The target was a hemerythrin-like domain-containing protein from Nitrosomonadales: MESGMEQWTWNKSMSVGNAFLDADHRKLLGMIEEVESAMRAQDAATFSRTLKTFENAVRIHFRNEELIALTIGHPFEQHKEEHQYVLNELQQMEAELIDMHGRWSESASTHYFIFLSSWASEHIREDDMLMKLELQSRPYDFKPDNLASP

The starting design was a 63-residue minibinder: MLSKEEKEEKKKKRREWRKRRFRFILFLLKKVLKFAGNGEKESEYRYYKKGFIIVLKEYLASA

Structure prediction before any mutation:
Amino acid sequence: MESGMEQWTWNKSMSVGNAFLDADHRKLLGMIEEVESAMRAQDAATFSRTLKTFENAVRIHFRNEELIALTIGHPFEQHKEEHQYVLNELQQMEAELIDMHGRWSESASTHYFIFLSSWASEHIREDDMLMKLELQSRPYDFKPDNLASP
Amino acid sequence: MLSKEEKEEKKKKRREWRKRRFRFILFLLKKVLKFAGNGEKESEYRYYKKGFIIVLKEYLASA
Repeated sequence: MESGMEQWTWNKSMSVGNAFLDADHRKLLGMIEEVESAMRAQDAATFSRTLKTFENAVRIHFRNEELIALTIGHPFEQHKEEHQYVLNELQQMEAELIDMHGRWSESASTHYFIFLSSWASEHIREDDMLMKLELQSRPYDFKPDNLASP
Repeated sequence: MLSKEEKEEKKKKRREWRKRRFRFILFLLKKVLKFAGNGEKESEYRYYKKGFIIVLKEYLASA
């Protein structure tokens, strides 16, 4: 039994003060759980499907963050660089692990388990929280015109 | 028997793989140092240290 399942449940302390970003975070945490579950089960078909769905949701979420940050005047150059790193890692995770068909080496699986848990800790719980002060002065459902759903 | 183009592509993929692993090893080291000596974060320290050792050992063996 894996105690890390509690780490993937969204709670109010994770709120960044924006309904659309909070909803993105809830979906992304659930998708991380699905990817990790497929990796542990060595279920290559589920892994491939859930990882692709997760990557697409991450791209949409990053676009929404950038739109919101631009609209509220929050600096985002460092965020943009971290976004590119995360997307590259997800692409490499796909390329490296899918061809192994569930026979993942200890080093490869360790890399990507830690990557996913670190992403959740740094991005959702820390990086996006930096916008909270600017977002708190706006309605919770503040929405720039171009927001998309993951 | 691999063609010349296939050998060059495999070499390029290995170099890029090694670069990514090295960057990740540095990330793990940063995490280990961040949590070292912090009793409230002992589980994070152990988690990153274990990962650092595993990934570093395979990286060094792949040289």

The site lay on the target's helices, where acidic E89 and E96 adjoined a less polar patch formed by H111, I114 and F115. From the binder's first helix, R20 and R21 met the acidic residues and F24 covered the patch. The binder's second helix ran along the target between E106 and S118. All structures and binding outcomes here are predictions, with no experimental measurements behind them.

## F24L and F27I

The F24L/F27I mutant was predicted to be a far weaker binder than the starting design. Both phenylalanines had projected from the first helix, F24 onto target H111, I114 and F115, and F27 onto S118. The smaller aliphatic side chains may have covered this surface poorly, but the mutant could not be placed reliably on the target. The starting design remained the current lead.

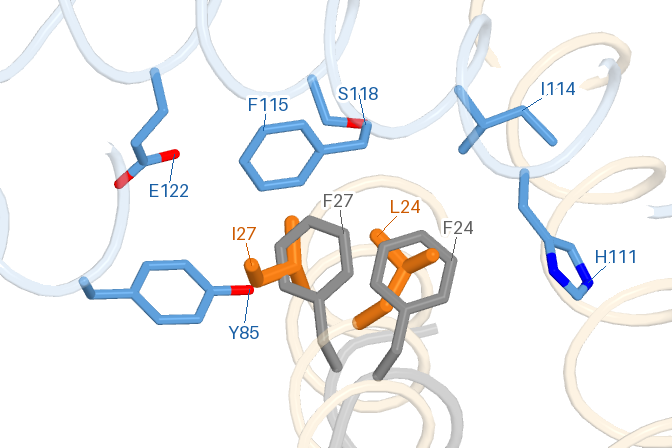
F24L and F27I near target H111, I114, F115 and S118, with old side chains in gray, new ones in orange and target residues in blue. Each close-up shows one of several predicted models, with close polar atoms joined by dashes; the text goes by what most predictions agree on, which may be fewer bonds.

## R21Q and K34N

When R21Q and K34N were introduced into the first helix, predicted binding weakened. Neutral Q21 kept the hydrogen bond to target H111 but lost the salt bridge to E96. The binder also shifted, and its I54 left target T110. Position 34 had no lasting contact in either form, making the lost charge pair the likelier cause.

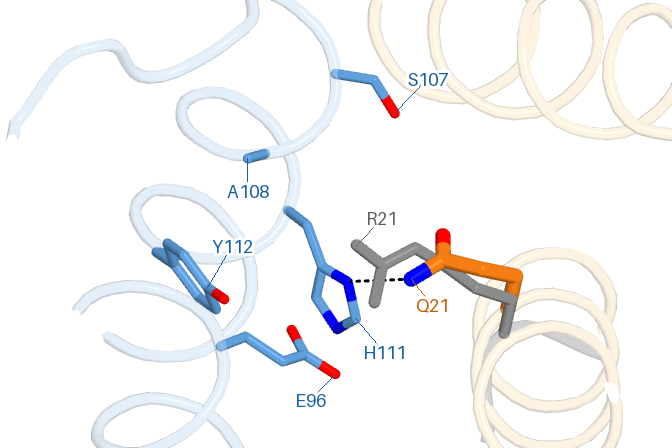
R21Q beside target E96, A108 and H111.

## F24Q and Y47Q

The computed result for F24Q with Y47Q was poorer binding. Polar Q24 retained target H111 but gave up I114 and F115, while Q47, on the second helix, stayed against I114 without the hydrogen bond to S117. The binder moved and made new contacts, but its R20 parted from target E89 and its R21 from H111. Glutamine probably replaced the broad ring surfaces poorly.

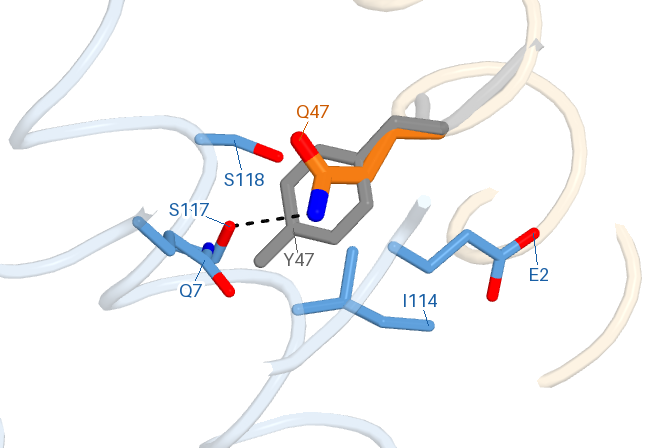
Y47Q near target I114, S117 and S118, with the old binder laid onto the new pose.

## V55I

The V55I mutant was about level with the current lead in predicted binding. On the second helix, V55 had rested against target T110, and the longer isoleucine also reached H111. The added contact brought no evident benefit, and valine was retained.

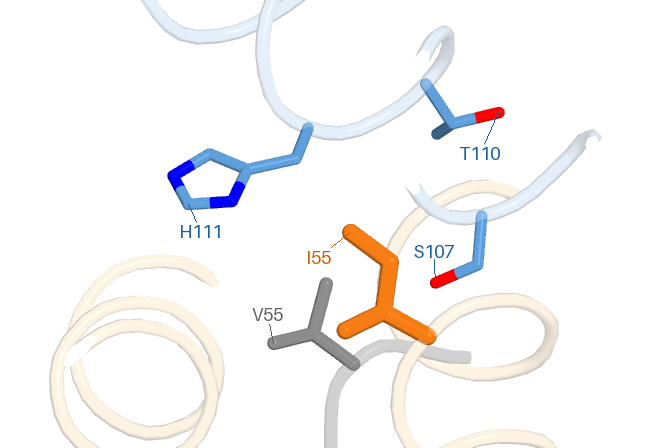
V55I beside target S107, T110 and H111.

## F24M and Y47M

With F24M and Y47M in place, modelled binding weakened. M24 lay against target H111 and Y112, leaving I114 and F115, and M47 kept I114 but lost the hydrogen bond to S117. Binder R20 and R21 again lost their respective links to target E89 and H111. Because methionine is nonpolar but flexible, the result suggested that hydrophobicity alone could not replace both rings.

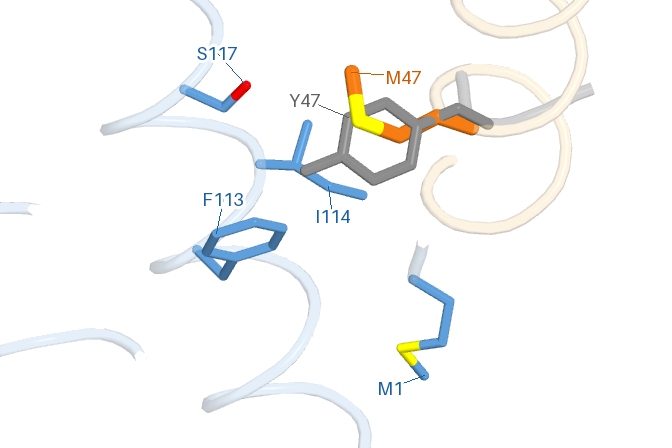
Y47M near target F113, I114 and S117.

## R23V

The prediction for R23V was improved binding. R23, on the first helix, had leaned against target Y85, whereas valine found no stable partner. Elsewhere, binder K13 gained a salt bridge to target D99 and binder W17 met Q92, while contacts from binder F27 to S118 and I54 to S107 lapsed. The benefit therefore seemed indirect, perhaps from the helix settling toward target D99. This mutant became the current lead.

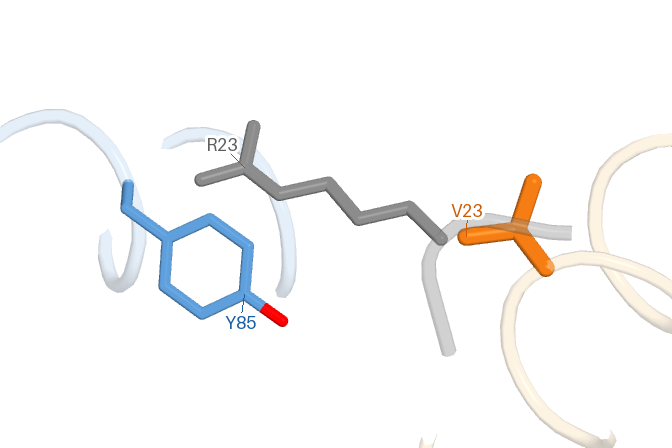
R23V beside target Y85.

## S3T and K13R

The S3T/K13R mutant was a stronger predicted binder than the current lead. Position 3, in a loop, had no regular target contact before or after. On the first helix, R13 preserved the salt bridge to target D99, although binder W17 lost its packing against Q92 and a hydrogen bond to D99. Arginine's guanidinium group may pair better with the carboxylate, but the contacts did not clearly explain the gain. Both swaps were carried forward.

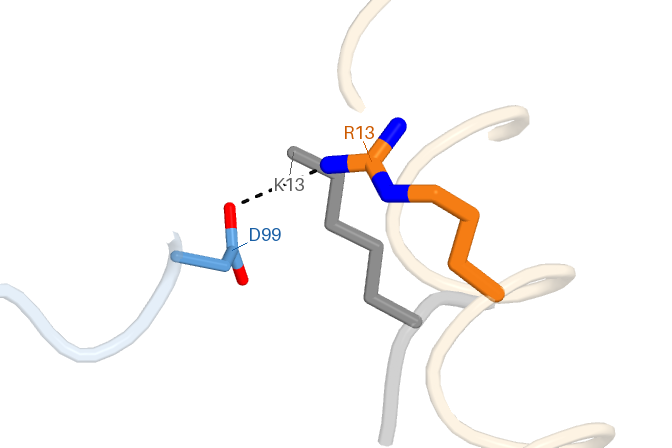
K13R beside target D99.

## F27Y and E58Q

Introducing F27Y and E58Q weakened predicted binding greatly. F27 had only grazed target I114 and S118, whereas tyrosine hydrogen-bonded to E122. On the second helix, Q58 stayed against target S107 but lost the bond to its backbone. The binder shifted, taking its L28 and Y47 off target I114, so new polar contacts may have come at the expense of nonpolar packing.

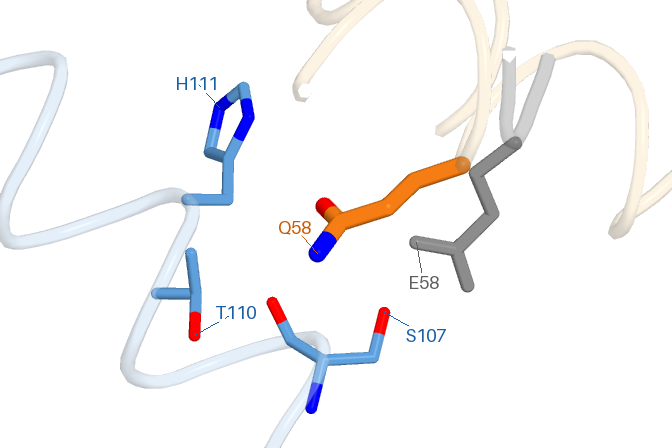
E58Q near target S107, T110 and H111, with the old binder laid onto the new pose.

## W17Y and Y47F

For W17Y with Y47F, the computed outcome was improved binding. On the first helix, Y17 kept tryptophan's contacts with target E96 and D99, dropped A95, and hydrogen-bonded to D99 instead of Q92. Lacking a hydroxyl, F47 lost the bond to target S117 but nestled among W8, F113 and I114, a nonpolar group that plausibly suited the bare ring. Binder F24 also regained target F115. Neither swap was tested alone, and both entered the current lead.

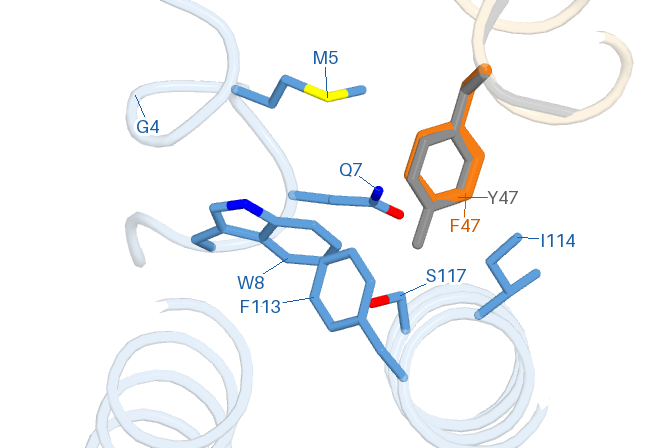
Y47F among target W8, F113, I114 and S117.

## R13P and R20Q

The R13P/R20Q mutant was predicted to bind far more weakly than the current lead. P13 lost the salt bridge to target D99, and Q20 lost the one to E89, forming only a hydrogen bond to Q92. Two positive charges thus left an acidic surface, and proline may also have distorted the first helix.

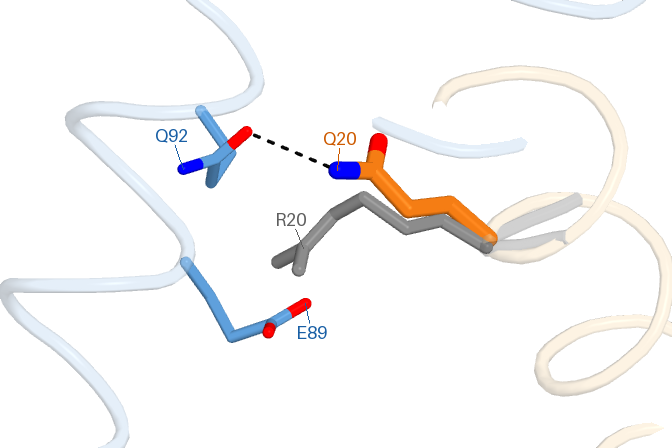
R20Q beside target E89 and Q92.

## E9K and K10R

When E9K and K10R were introduced, expected binding stayed about the same. Neither first-helix position engaged the target steadily, before or after. Binder R13 and Y17 let go of target D99, while Y17, R20 and R21 gained contacts with target S105, E96 and S107, respectively. These changes may have offset one another, and the swaps were not kept.

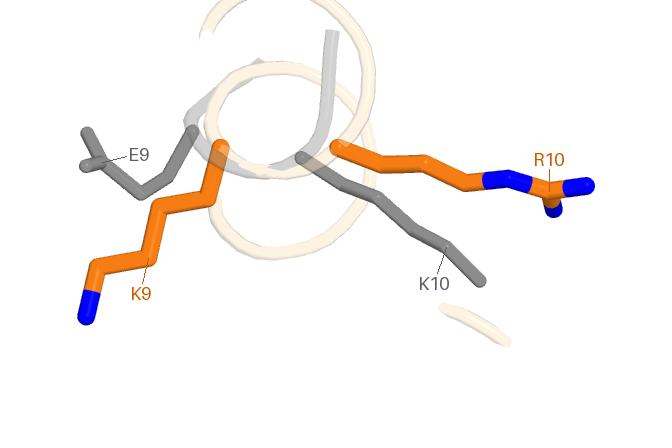
E9K and K10R, with the old binder laid onto the new pose and no target residue near enough to draw.

## K12E and F47M

The prediction for K12E with F47M was much poorer binding. Position 12, on the first helix, had no persistent target partner in either form. M47 held target I114 but lost W8 and F113, and binder F24 slipped off F115. Lost aromatic packing was the more direct explanation, although the charge reversal near an acidic surface could have contributed.

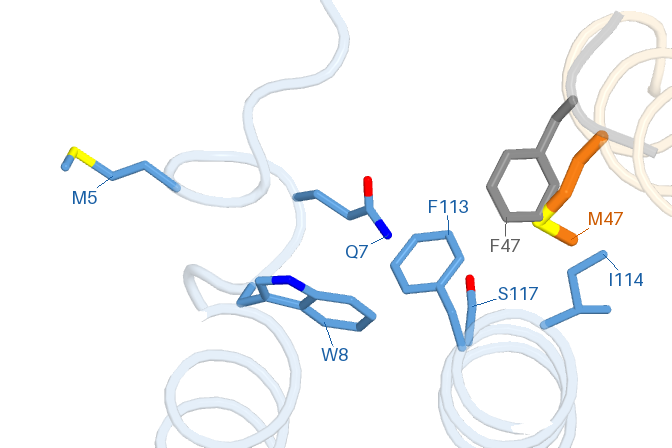
F47M among target W8, F113 and I114.

## R21K

The R21K mutant was a far weaker binder than the current lead in the prediction. Lysine kept the charge and the hydrogen bond to target H111, yet lost the E96 salt bridge and the A108 contact. Binder Y17 also left target D99, and a new bridge from binder R20 to E96 did not make up the difference. This single swap suggested that position 21 depended on arginine's reach and branched, hydrogen-bonding tip as well as its charge.

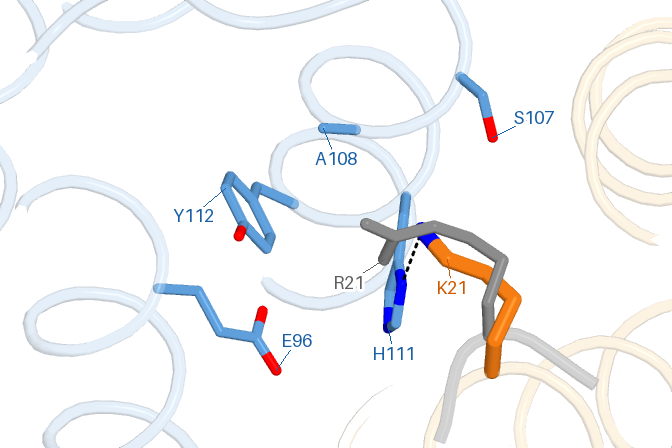
R21K beside target E96, A108 and H111.

## Y17V and F27N

With Y17V and F27N introduced, modelled binding fell sharply. The short V17 still touched target E96 but no longer reached D99, and N27 lost contact with S118. Binder F24 also left target F115, and binder Y48 lost its hydrogen bond to S118. Removing both rings probably loosened the fit along the first helix.

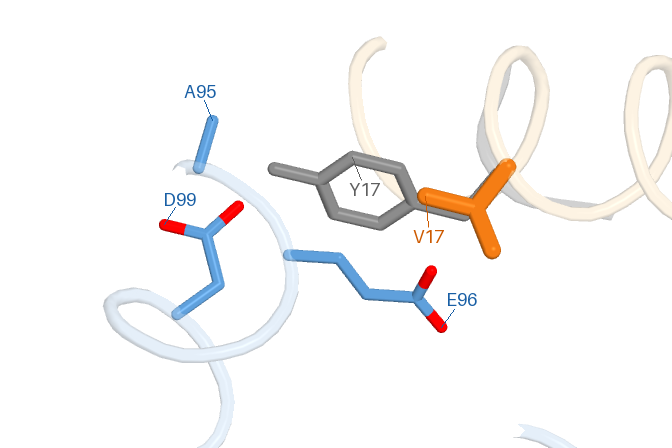
Y17V beside target A95, E96 and D99.

## F24N and K31R

The computed result for F24N with K31R was much poorer binding. F24 had covered target H111, I114 and F115, whereas K31, farther along the same helix, had no consistent contact in the current lead. No dependable bound arrangement emerged, so the likely cause, a small polar residue facing a largely nonpolar patch, remained an inference.

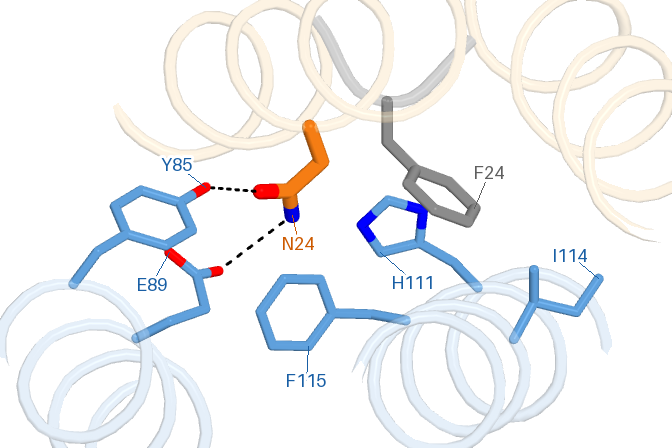
F24N near target H111, I114 and F115.

## F24I and I54T

The F24I/I54T mutant was predicted to be far weaker than the current lead. It removed the F24 ring and shortened I54, which had braced the second helix against target E106 and T110. Its placement was too uncertain to assign new contacts. Both swaps reduced nonpolar surface, and the branched isoleucine may have been a poor match for a site that held a flat ring.

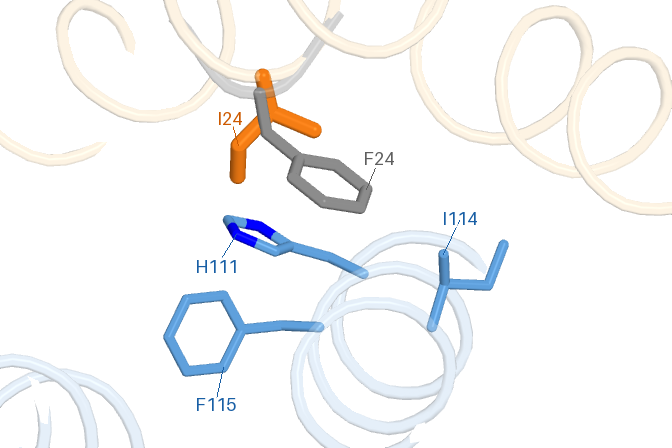
F24I near target H111, I114 and F115, with the mutant laid onto the earlier design's pose.

## Y48A and E58R

When Y48A and E58R were introduced into the second helix, predicted binding dropped steeply. Y48 had lain against target I114 and hydrogen-bonded to S118, while E58 had touched S107. Alanine offers neither ring nor hydroxyl, and arginine reversed the charge at position 58. Either could have mattered, and there was no trustworthy model of the complex to distinguish them.

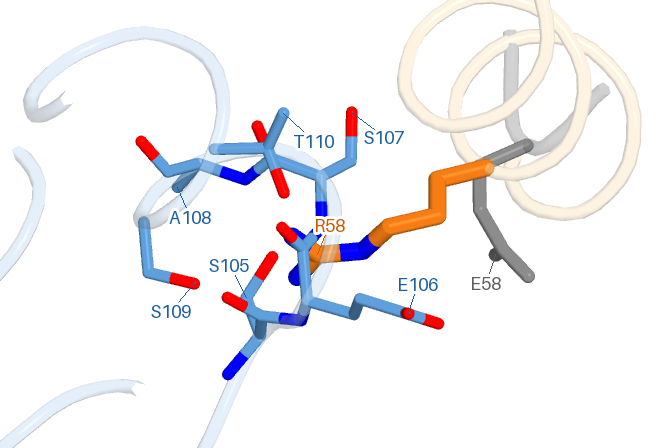
E58R near target E106, S107 and T110, with the mutant laid onto the earlier design's pose.

## Y17N and R20Y

For Y17N with R20Y, the prediction was much poorer binding. N17 kept target E96 but lost D99. Y20 lay against target Q92 and H111 and replaced the E89 salt bridge with a hydrogen bond. The added ring apparently could not compensate for the weakened ties to the acidic surface.

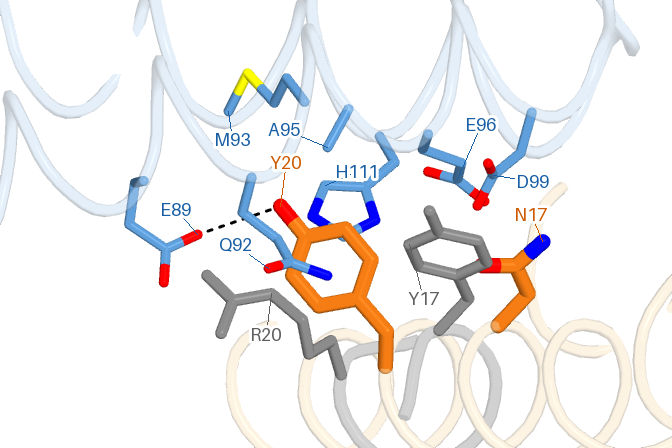
Y17N and R20Y near target E89, Q92, E96, D99 and H111.

## The final design and the target's preferences

The best design overall was the lead established by W17Y and Y47F: MLTKEEKEEKKKRRREYRKRRFVFILFLLKKVLKFAGNGEKESEYRFYKKGFIIVLKEYLASA

It carried S3T, K13R, W17Y, R23V and Y47F, and was predicted to bind far better than the starting design, with a confidently modelled interface.

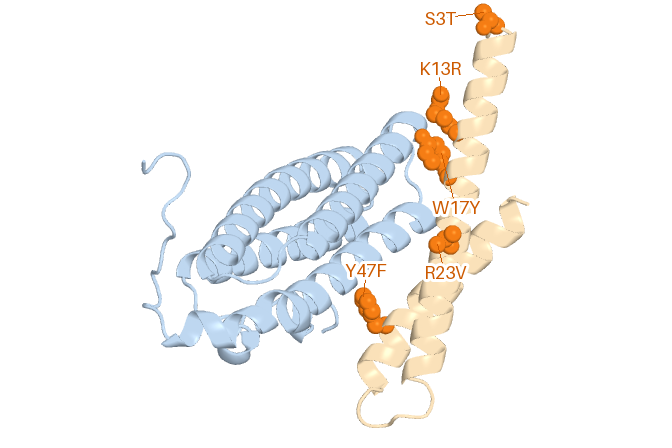
The final complex, with the target in pale blue, the binder in pale orange and side chains that differ from the start as orange spheres.

Along the target's acidic surface, the predictions favored binder arginines at 13, 20 and 21, paired with target D99, E89 and E96, respectively, and a tyrosine at 17 reaching D99. The evidence was clearest at 21, where even lysine fared far worse. Valine was preferred to arginine at 23, despite making no lasting contact.

Around target I114, the predictions favored aromatic rings: binder F24 against target H111, I114 and F115, binder F47 against W8, F113 and I114, and binder Y48 bonded to S118. Binder F27, L28, I54, V55 and E58 completed the interface, with isoleucine tolerated at 55.

The changes to avoid, on these predictions, were replacing the interface arginines and exchanging the rings for aliphatic or small polar side chains. Every mutant that replaced F24, F27 or E58 also fared worse, though each carried a second swap, leaving the individual contributions uncertain.